# Editing a minibinder against a SpoU methyltransferase

The target is a SpoU tRNA/rRNA methyltransferase from Saprospiraceae, or possibly one domain of it.

Target sequence: MKRISKNELKAIKSLQQKKQRDLQGRFVVEGEKIVRELLLQDRFEVEGLMGIEEYWAELPFEDWAQEPEQYGLSGKELERMSGLKQANKVLAVVAKREAPPIEGLEQGLSLVLDRLQNPGNLGTIIRMADWFGVKNIFCSPDCVDLYNPKVIQASMGSFLRVNVHYVDLNQLFEDWADLPRYGALLSGENVYDTPLKKGAFLLIGNESQGLSEELQAQLTTALSIPKFGGAESLNAAVATGILLGEFAVRQL

Starting binder, 63 residues in three helices: SDPEEALEYLKSMKNSSLINFLIVLDFYEDIIEQDDDNDEEAQKVVKEIKEFALKVIEEREKQ

A model of the two together, with the target as the first chain:
Amino acid sequence: MKRISKNELKAIKSLQQKKQRDLQGRFVVEGEKIVRELLLQDRFEVEGLMGIEEYWAELPFEDWAQEPEQYGLSGKELERMSGLKQANKVLAVVAKREAPPIEGLEQGLSLVLDRLQNPGNLGTIIRMADWFGVKNIFCSPDCVDLYNPKVIQASMGSFLRVNVHYVDLNQLFEDWADLPRYGALLSGENVYDTPLKKGAFLLIGNESQGLSEELQAQLTTALSIPKFGGAESLNAAVATGILLGEFAVRQL
Amino acid sequence: SDPEEALEYLKSMKNSSLINFLIVLDFYEDIIEQDDDNDEEAQKVVKEIKEFALKVIEEREKQ
Repeated sequence: MKRISKNELKAIKSLQQKKQRDLQGRFVVEGEKIVRELLLQDRFEVEGLMGIEEYWAELPFEDWAQEPEQYGLSGKELERMSGLKQANKVLAVVAKREAPPIEGLEQGLSLVLDRLQNPGNLGTIIRMADWFGVKNIFCSPDCVDLYNPKVIQASMGSFLRVNVHYVDLNQLFEDWADLPRYGALLSGENVYDTPLKKGAFLLIGNESQGLSEELQAQLTTALSIPKFGGAESLNAAVATGILLGEFAVRQL
Repeated sequence: SDPEEALEYLKSMKNSSLINFLIVLDFYEDIIEQDDDNDEEAQKVVKEIKEFALKVIEEREKQ
């Protein structure tokens, strides 16, 4: 078992910064459960696997789909690299991958996020998408980065199954002009009284400002959502959950 | 933005939609509990929403 070098530890720690993730083309995944799921597939290339002695000693025999470089490190070294409140036993360095080609959007619902800023919200929405069978999320370029460690952690492994794209939303809607664009607004139709189509976009706006006026002008239908005061960060999750839940009930 | 309007919206939801919404709120609570910022106001609001949604379901099932 290789020991992690000082230079390697410094390089991995730098992945907390978006600039370094972009320059290196890599990100970090922490936690035994998520790392196990990652290793049992080849969807993301695991470049390095860093574990404390307890992790390696307790590791069950499994047929991994990959052969990452394996390192031993101390609990103190892991805590220095961890972005979590309570460091886990294992950390994986993972190569970024490009989202797959955009195809078949007429077959189901896609989420569209306008200027979503909170990492916990993006992770929660990825988890919701996975739960409700939404395969694609389209983010405006100024949304929080998918590979932000807080986003990865909050998704609870769902980022492995949900495609997240960063695109010009105007170009997306031009390319898929035949699909309805449902938007979450405070003033709109009650979703329970509104016919919904299977192949569609569901647009969710910025946590505090909602959908931009430009995107509001492009909606096929505005769907009303409730607002609970005193918790702006909650509004995007509430809007997403209420509307996705209704699409799921209707098997859309 | 009226709190009463938001609660009336929840009353308009079907039980299946309320159950899905409760699942979403559980996902959100998991994130709030792990976040360094630990938004106490959001935690309080989520708990109140969950309690209300459960009461709506319970009252419907009495009938």

The site combines target helices bearing Arg127, Trp131, Ala154 and Ile242 with loops bearing Lys85 and Phe228. All structures and binding outcomes here are computed, not measured. Each variant is compared with the parent sequence, the best design up to that point. Edited residues are always the binder's, and the partners they touch are the target's.

## 1. Y9V and V45T

Tyr9, in the first helix, hydrogen-bonds to the Ser224 backbone and packs against Ser224, Ile225, Pro226 and Ile242. Val45, in the third, touches Ala231 and Leu234. The pair is predicted to impair binding. The binder shifts, leaving Val9 against Pro226 and Phe228 and Thr45 without a steady partner. Either loss of nonpolar packing could be responsible.

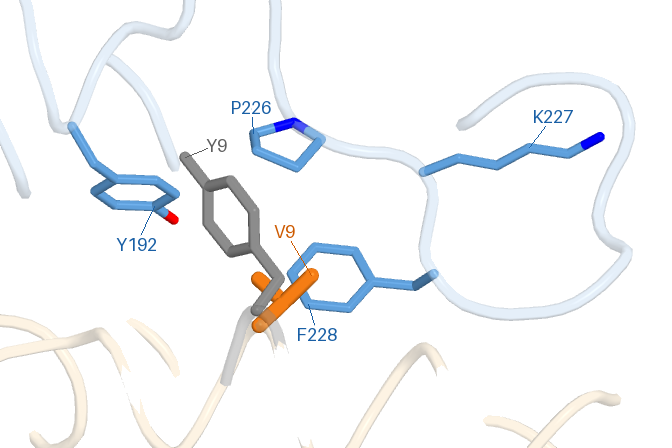
Y9V near target Tyr192, Pro226 and Phe228, with the old binder overlaid on the new pose (old side chain gray, new orange, target blue). The close-ups each come from a single predicted structure, whose polar contacts are dashed; the description keeps to bonds found in a majority of the models.

## 2. Y9V and I49Y

Tyr9 again becomes valine, while third-helix Ile49, which rests on Phe228, becomes tyrosine. Predicted affinity falls. Tyr49 keeps that contact and hydrogen-bonds to the backbone of Phe228 and Gly229, but the binder moves and its Tyr28 loses a hydrogen bond to target Ser233. The gains apparently cannot offset the losses.

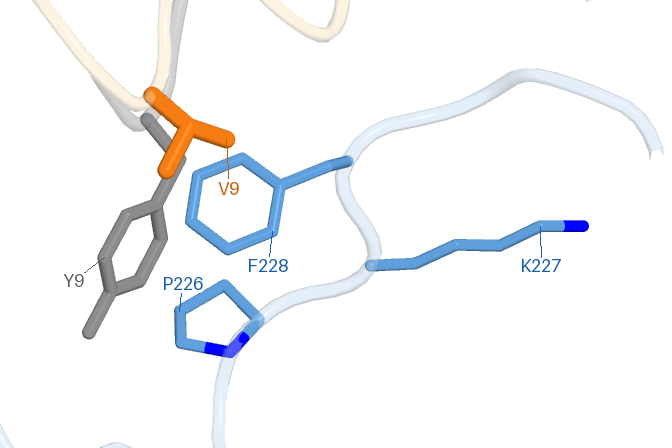
Y9V beside target Pro226, Lys227 and Phe228, with the old binder overlaid on the new pose.

## 3. F21M and F27E

Both phenylalanines lie in the second helix: Phe21 covers Val238 and Ile242, and Phe27 covers Arg127, Met128 and Trp131. This variant is expected to be a much weaker binder, and no reliable bound structure emerges. Placing a charge against methionine and tryptophan may be costly, though F21M could also contribute.

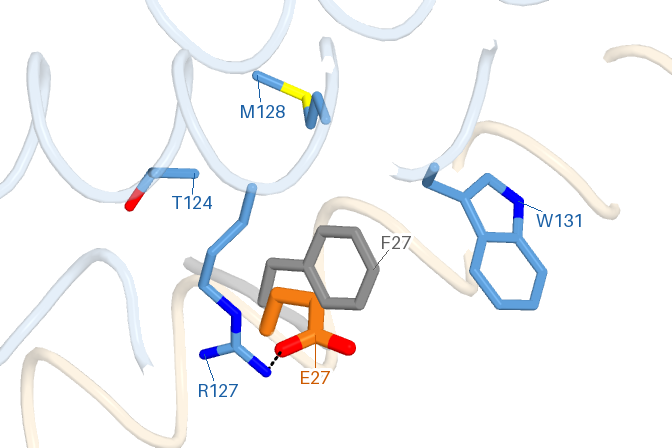
F27E with target Thr124, Arg127, Met128 and Trp131.

## 4. Y9V and L10F

The shortening of Tyr9 now accompanies an edit at neighboring Leu10, which touches Phe228. The combination is predicted to impair binding. Phe10 finds no additional partner, and the binder shifts again, suggesting that extra bulk here does not replace the tyrosine.

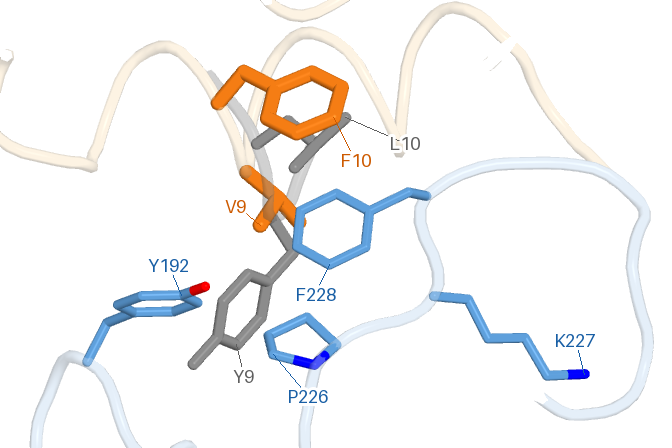
Y9V and L10F near target Tyr192, Pro226 and Phe228, with the old binder overlaid on the new pose.

## 5. Y9I

Isoleucine alone replaces Tyr9, the residue spanning Ser224 to Pro226 and Ile242. Predicted affinity falls. Like valine, Ile9 touches Pro226 and Phe228 in a shifted pose. This single edit implicates position 9 directly: a short, branched side chain probably lacks the reach and hydrogen bonding that suit this loop.

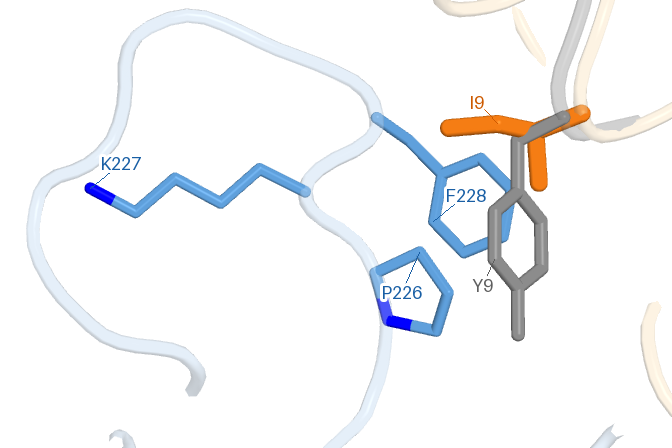
Y9I beside target Pro226, Lys227 and Phe228, with the old binder overlaid on the new pose.

## 6. Q34L

Gln34, at the end of the second helix, only grazes Lys85, Gln153 and Met156. Leucine here is predicted to improve binding, and this variant becomes the parent sequence. Leu34 settles against Gln153, probably burying nonpolar surface, although binder Asp35 loses its salt bridge to target Lys150.

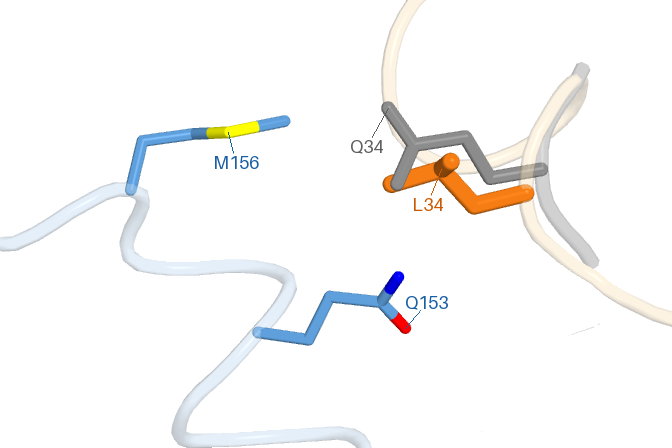
Q34L with target Gln153 and Met156.

## 7. Y9V and Y28E

Tyr9 still lies along the Ser224 loop, while second-helix Tyr28 hydrogen-bonds to Ser233 and packs against Leu234 and Ala237. Predicted affinity falls sharply, and the binder's placement becomes uncertain. Earlier Y9V variants still docked, so a charge on Tyr28's nonpolar patch plausibly adds to the damage.

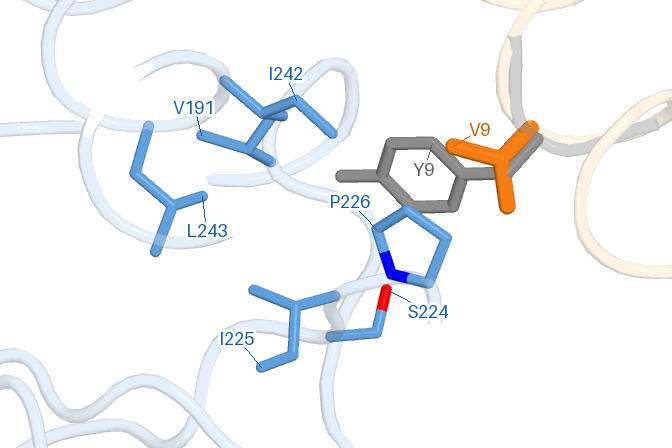
Y9V near target Ser224, Ile225, Pro226 and Ile242, with the variant overlaid on the earlier design's pose.

## 8. S17T and F21T

Ser17, early in the second helix, hydrogen-bonds to Glu246, and Phe21 sits a turn later on Val238 and Ile242. A much weaker binder is expected, with no trustworthy model of the complex. Threonine is small for Phe21's patch, and both substitutions may destabilize the helix.

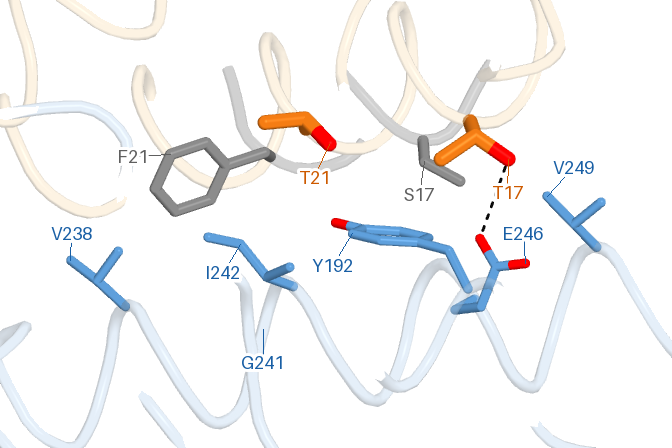
S17T and F21T near target Val238, Ile242 and Glu246.

## 9. Y9V and F27M

Tyr9's replacement is paired with methionine at Phe27, the ring over Arg127, Met128 and Trp131. These edits are predicted to impair binding. Met27 retains those partners, while the pose shifts and binder Tyr28 leaves target Ser233 and Leu234. The resemblance to earlier Y9V variants points toward the valine.

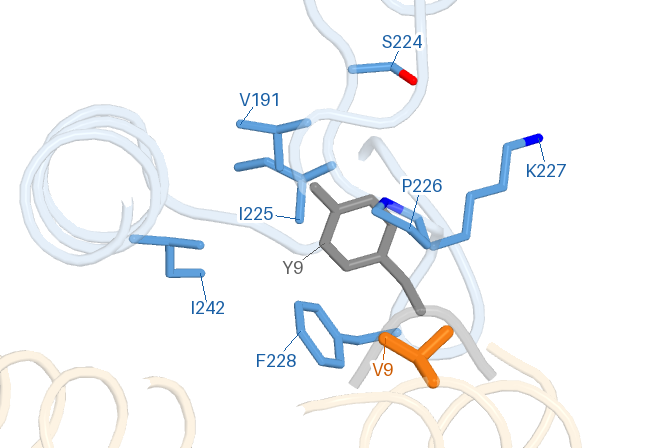
Y9V with target residues Ser224 to Phe228 and Ile242.

## 10. I31L and E51K

Second-helix Ile31 touches Gly120 and Ala154, whereas third-helix Glu51 has no lasting target contact. Predicted affinity rises, and both edits enter the parent sequence. Leu31 keeps Gly120, and Lys51 has no steady partner. The binder resettles, with its Tyr9 now hydrogen-bonding to target Tyr192 instead of Ser224, and its Val24 reaching target Val238. That seating may help, but neither edit can be credited alone.

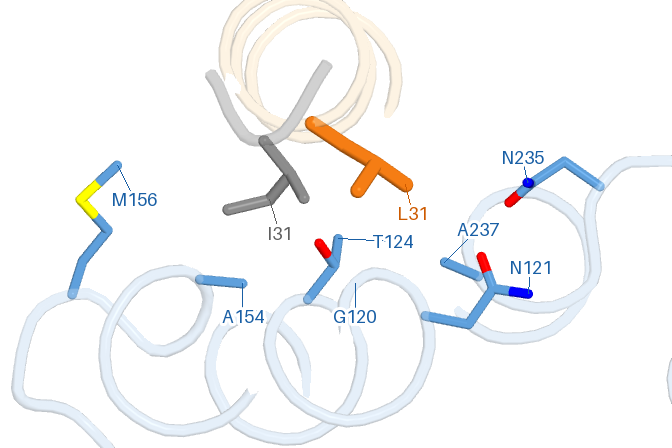
I31L near target Gly120, Thr124 and Ala154.

## 11. F27Y and L34A

Phe27 lies over Arg127, Met128 and Trp131, and Leu34 now meets Gln153 and Ala154. The variant is expected to be a far weaker binder. Tyr27 loses Trp131, Ala34 merely brushes Lys85, and the pose shifts. Lost leucine packing and a poorly accommodated hydroxyl are both plausible causes.

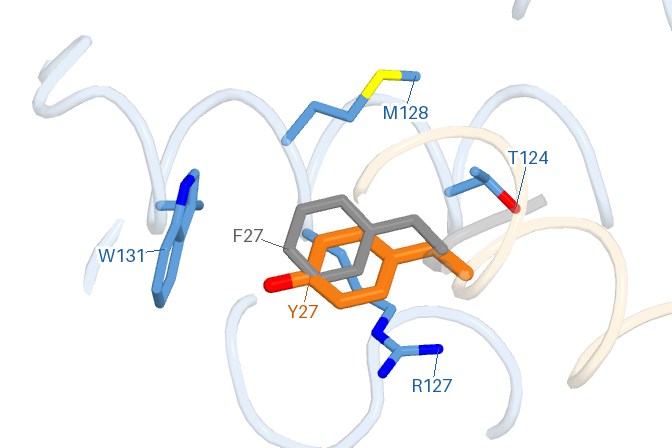
F27Y with target Thr124, Arg127, Met128 and Trp131.

## 12. S17Y and V24T

Ser17 bonds to Glu246, while Val24, midway along the second helix, nestles against Phe132, Val238 and Gly241. The pair is predicted to impair binding severely, leaving no dependable docked structure. Tyrosine may crowd the serine's space, and threonine would bring a hydroxyl into nonpolar surroundings.

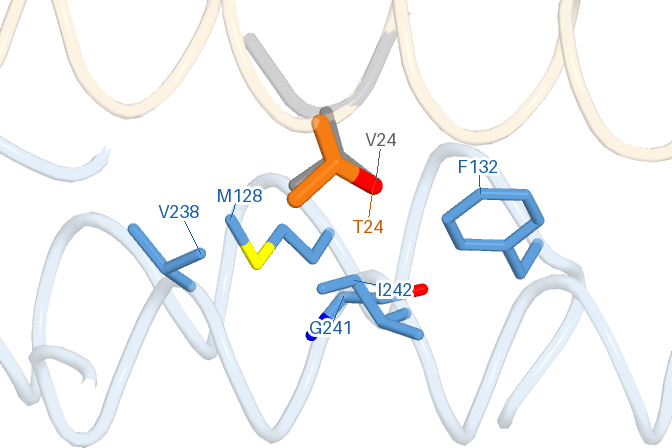
V24T among target Met128, Phe132, Val238, Gly241 and Ile242.

## 13. L34Q and D36N

Leu34, against Gln153 and Ala154, reverts to glutamine. Asp36, in the following loop, barely reaches Lys85 and Lys150. Predicted affinity falls. Gln34 hydrogen-bonds to Gln153, and Asn36 only skims Lys85. As in variant 6, packing seems more useful than polarity at position 34, though removing a negative charge near lysines may also matter.

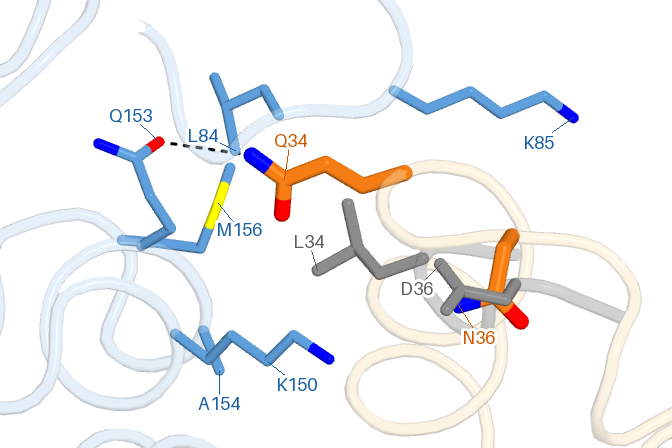
L34Q and D36N near target Lys85, Lys150, Gln153 and Ala154.

## 14. Y9R and F27I

Tyr9 now bonds to Tyr192 and packs on it and on Pro226 through Phe228. Phe27 still spans Arg127, Met128 and Trp131. Predicted affinity is essentially unchanged, so the parent sequence stays. Arg9 follows the loop and hydrogen-bonds to the Lys227 backbone, while Ile27 loses Trp131. Arginine's length and polar tip may substitute for tyrosine's, although the two edits could offset each other.

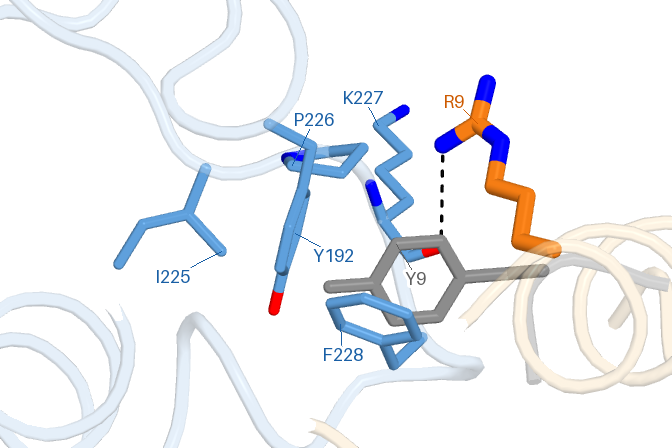
Y9R with target Tyr192 and Ile225 to Phe228.

## 15. M13I and F27M

Met13, in the loop after the first helix, scarcely touches Tyr192, and Phe27 retains its Arg127, Met128 and Trp131 contacts. This variant is expected to be a stronger binder and becomes the parent sequence. Ile13 packs against Tyr192, Met27 preserves the phenylalanine's partners, and binder Phe21 gains target Phe228. Closer nonpolar packing is a likely explanation, but the credit cannot be divided.

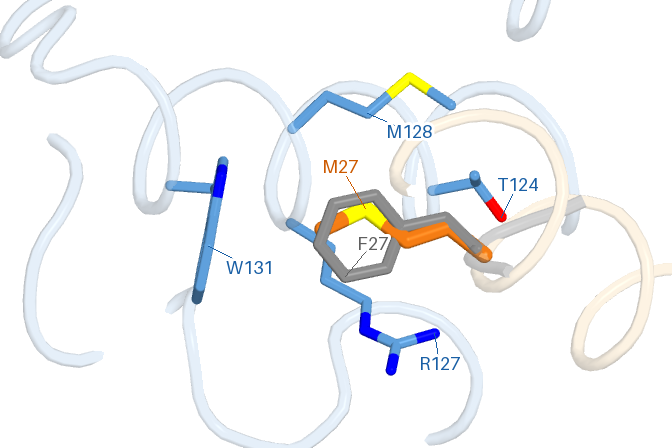
F27M with target Thr124, Arg127, Met128 and Trp131.

## 16. A6S and A42E

First-helix Ala6 lightly touches Phe228, and third-helix Ala42 has no steady partner. Predicted binding stays about level, and neither edit is kept. Ser6 grazes Phe228 and Gly229, while Glu42 finds no lasting contact, so both positions appear peripheral.

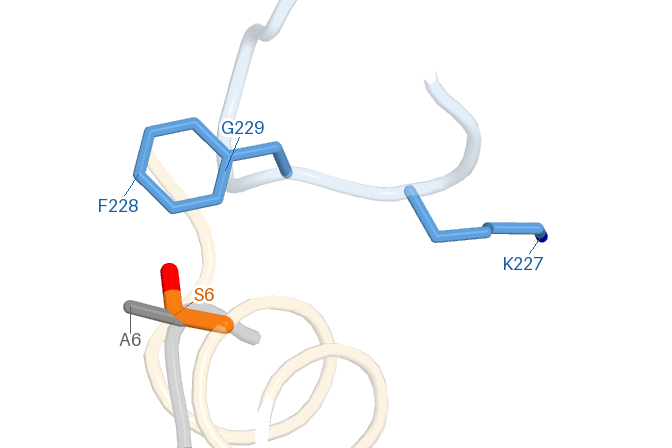
A6S beside target Lys227, Phe228 and Gly229.

## What this target wants

The best design is variant 15, carrying M13I, F27M, I31L, Q34L and E51K. It is predicted to bind far more strongly than the starting binder, with a confidently modelled interface.

Final sequence: SDPEEALEYLKSIKNSSLINFLIVLDMYEDLIELDDDNDEEAQKVVKEIKKFALKVIEEREKQ

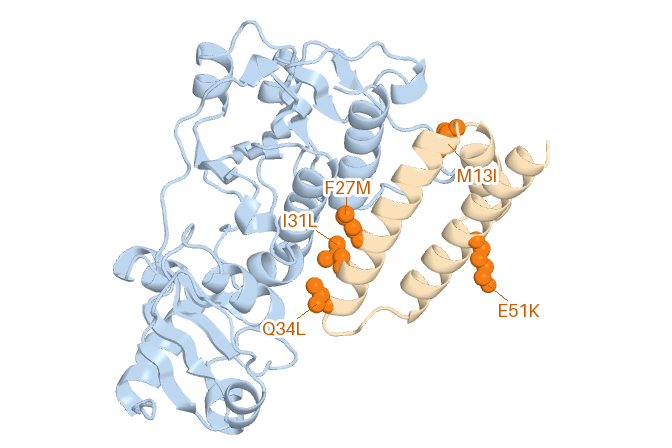
The final complex, with the target pale blue, the binder pale orange and side chains that differ from the start as orange spheres.

The predictions favor a largely nonpolar face on the binder's second helix: Phe21 against target Phe228 and Ile242, Val24 against Phe132 and Val238, Tyr28 against Asn235 and Val238, and Leu31 against Gly120. Position 27 accepts nonpolar side chains over target Arg127 and Met128 without needing a ring. Leucine at 34, on target Gln153 and Ala154, is the one gain isolated by a single edit.

At the edges, the models favor a long, hydrogen-bonding side chain at binder position 9 and nonpolar packing from position 13 onto target Tyr192. They retain the hydrogen bond from binder Ser17 to target Glu246 and the salt bridge from binder Asp30 to target Arg127.

The predictions argue against short, branched residues at position 9. More tentatively, since these edits came in pairs, they disfavor enlarging Ser17, shrinking Phe21 or Leu34, and adding charge or polarity at 24, 27 or 28.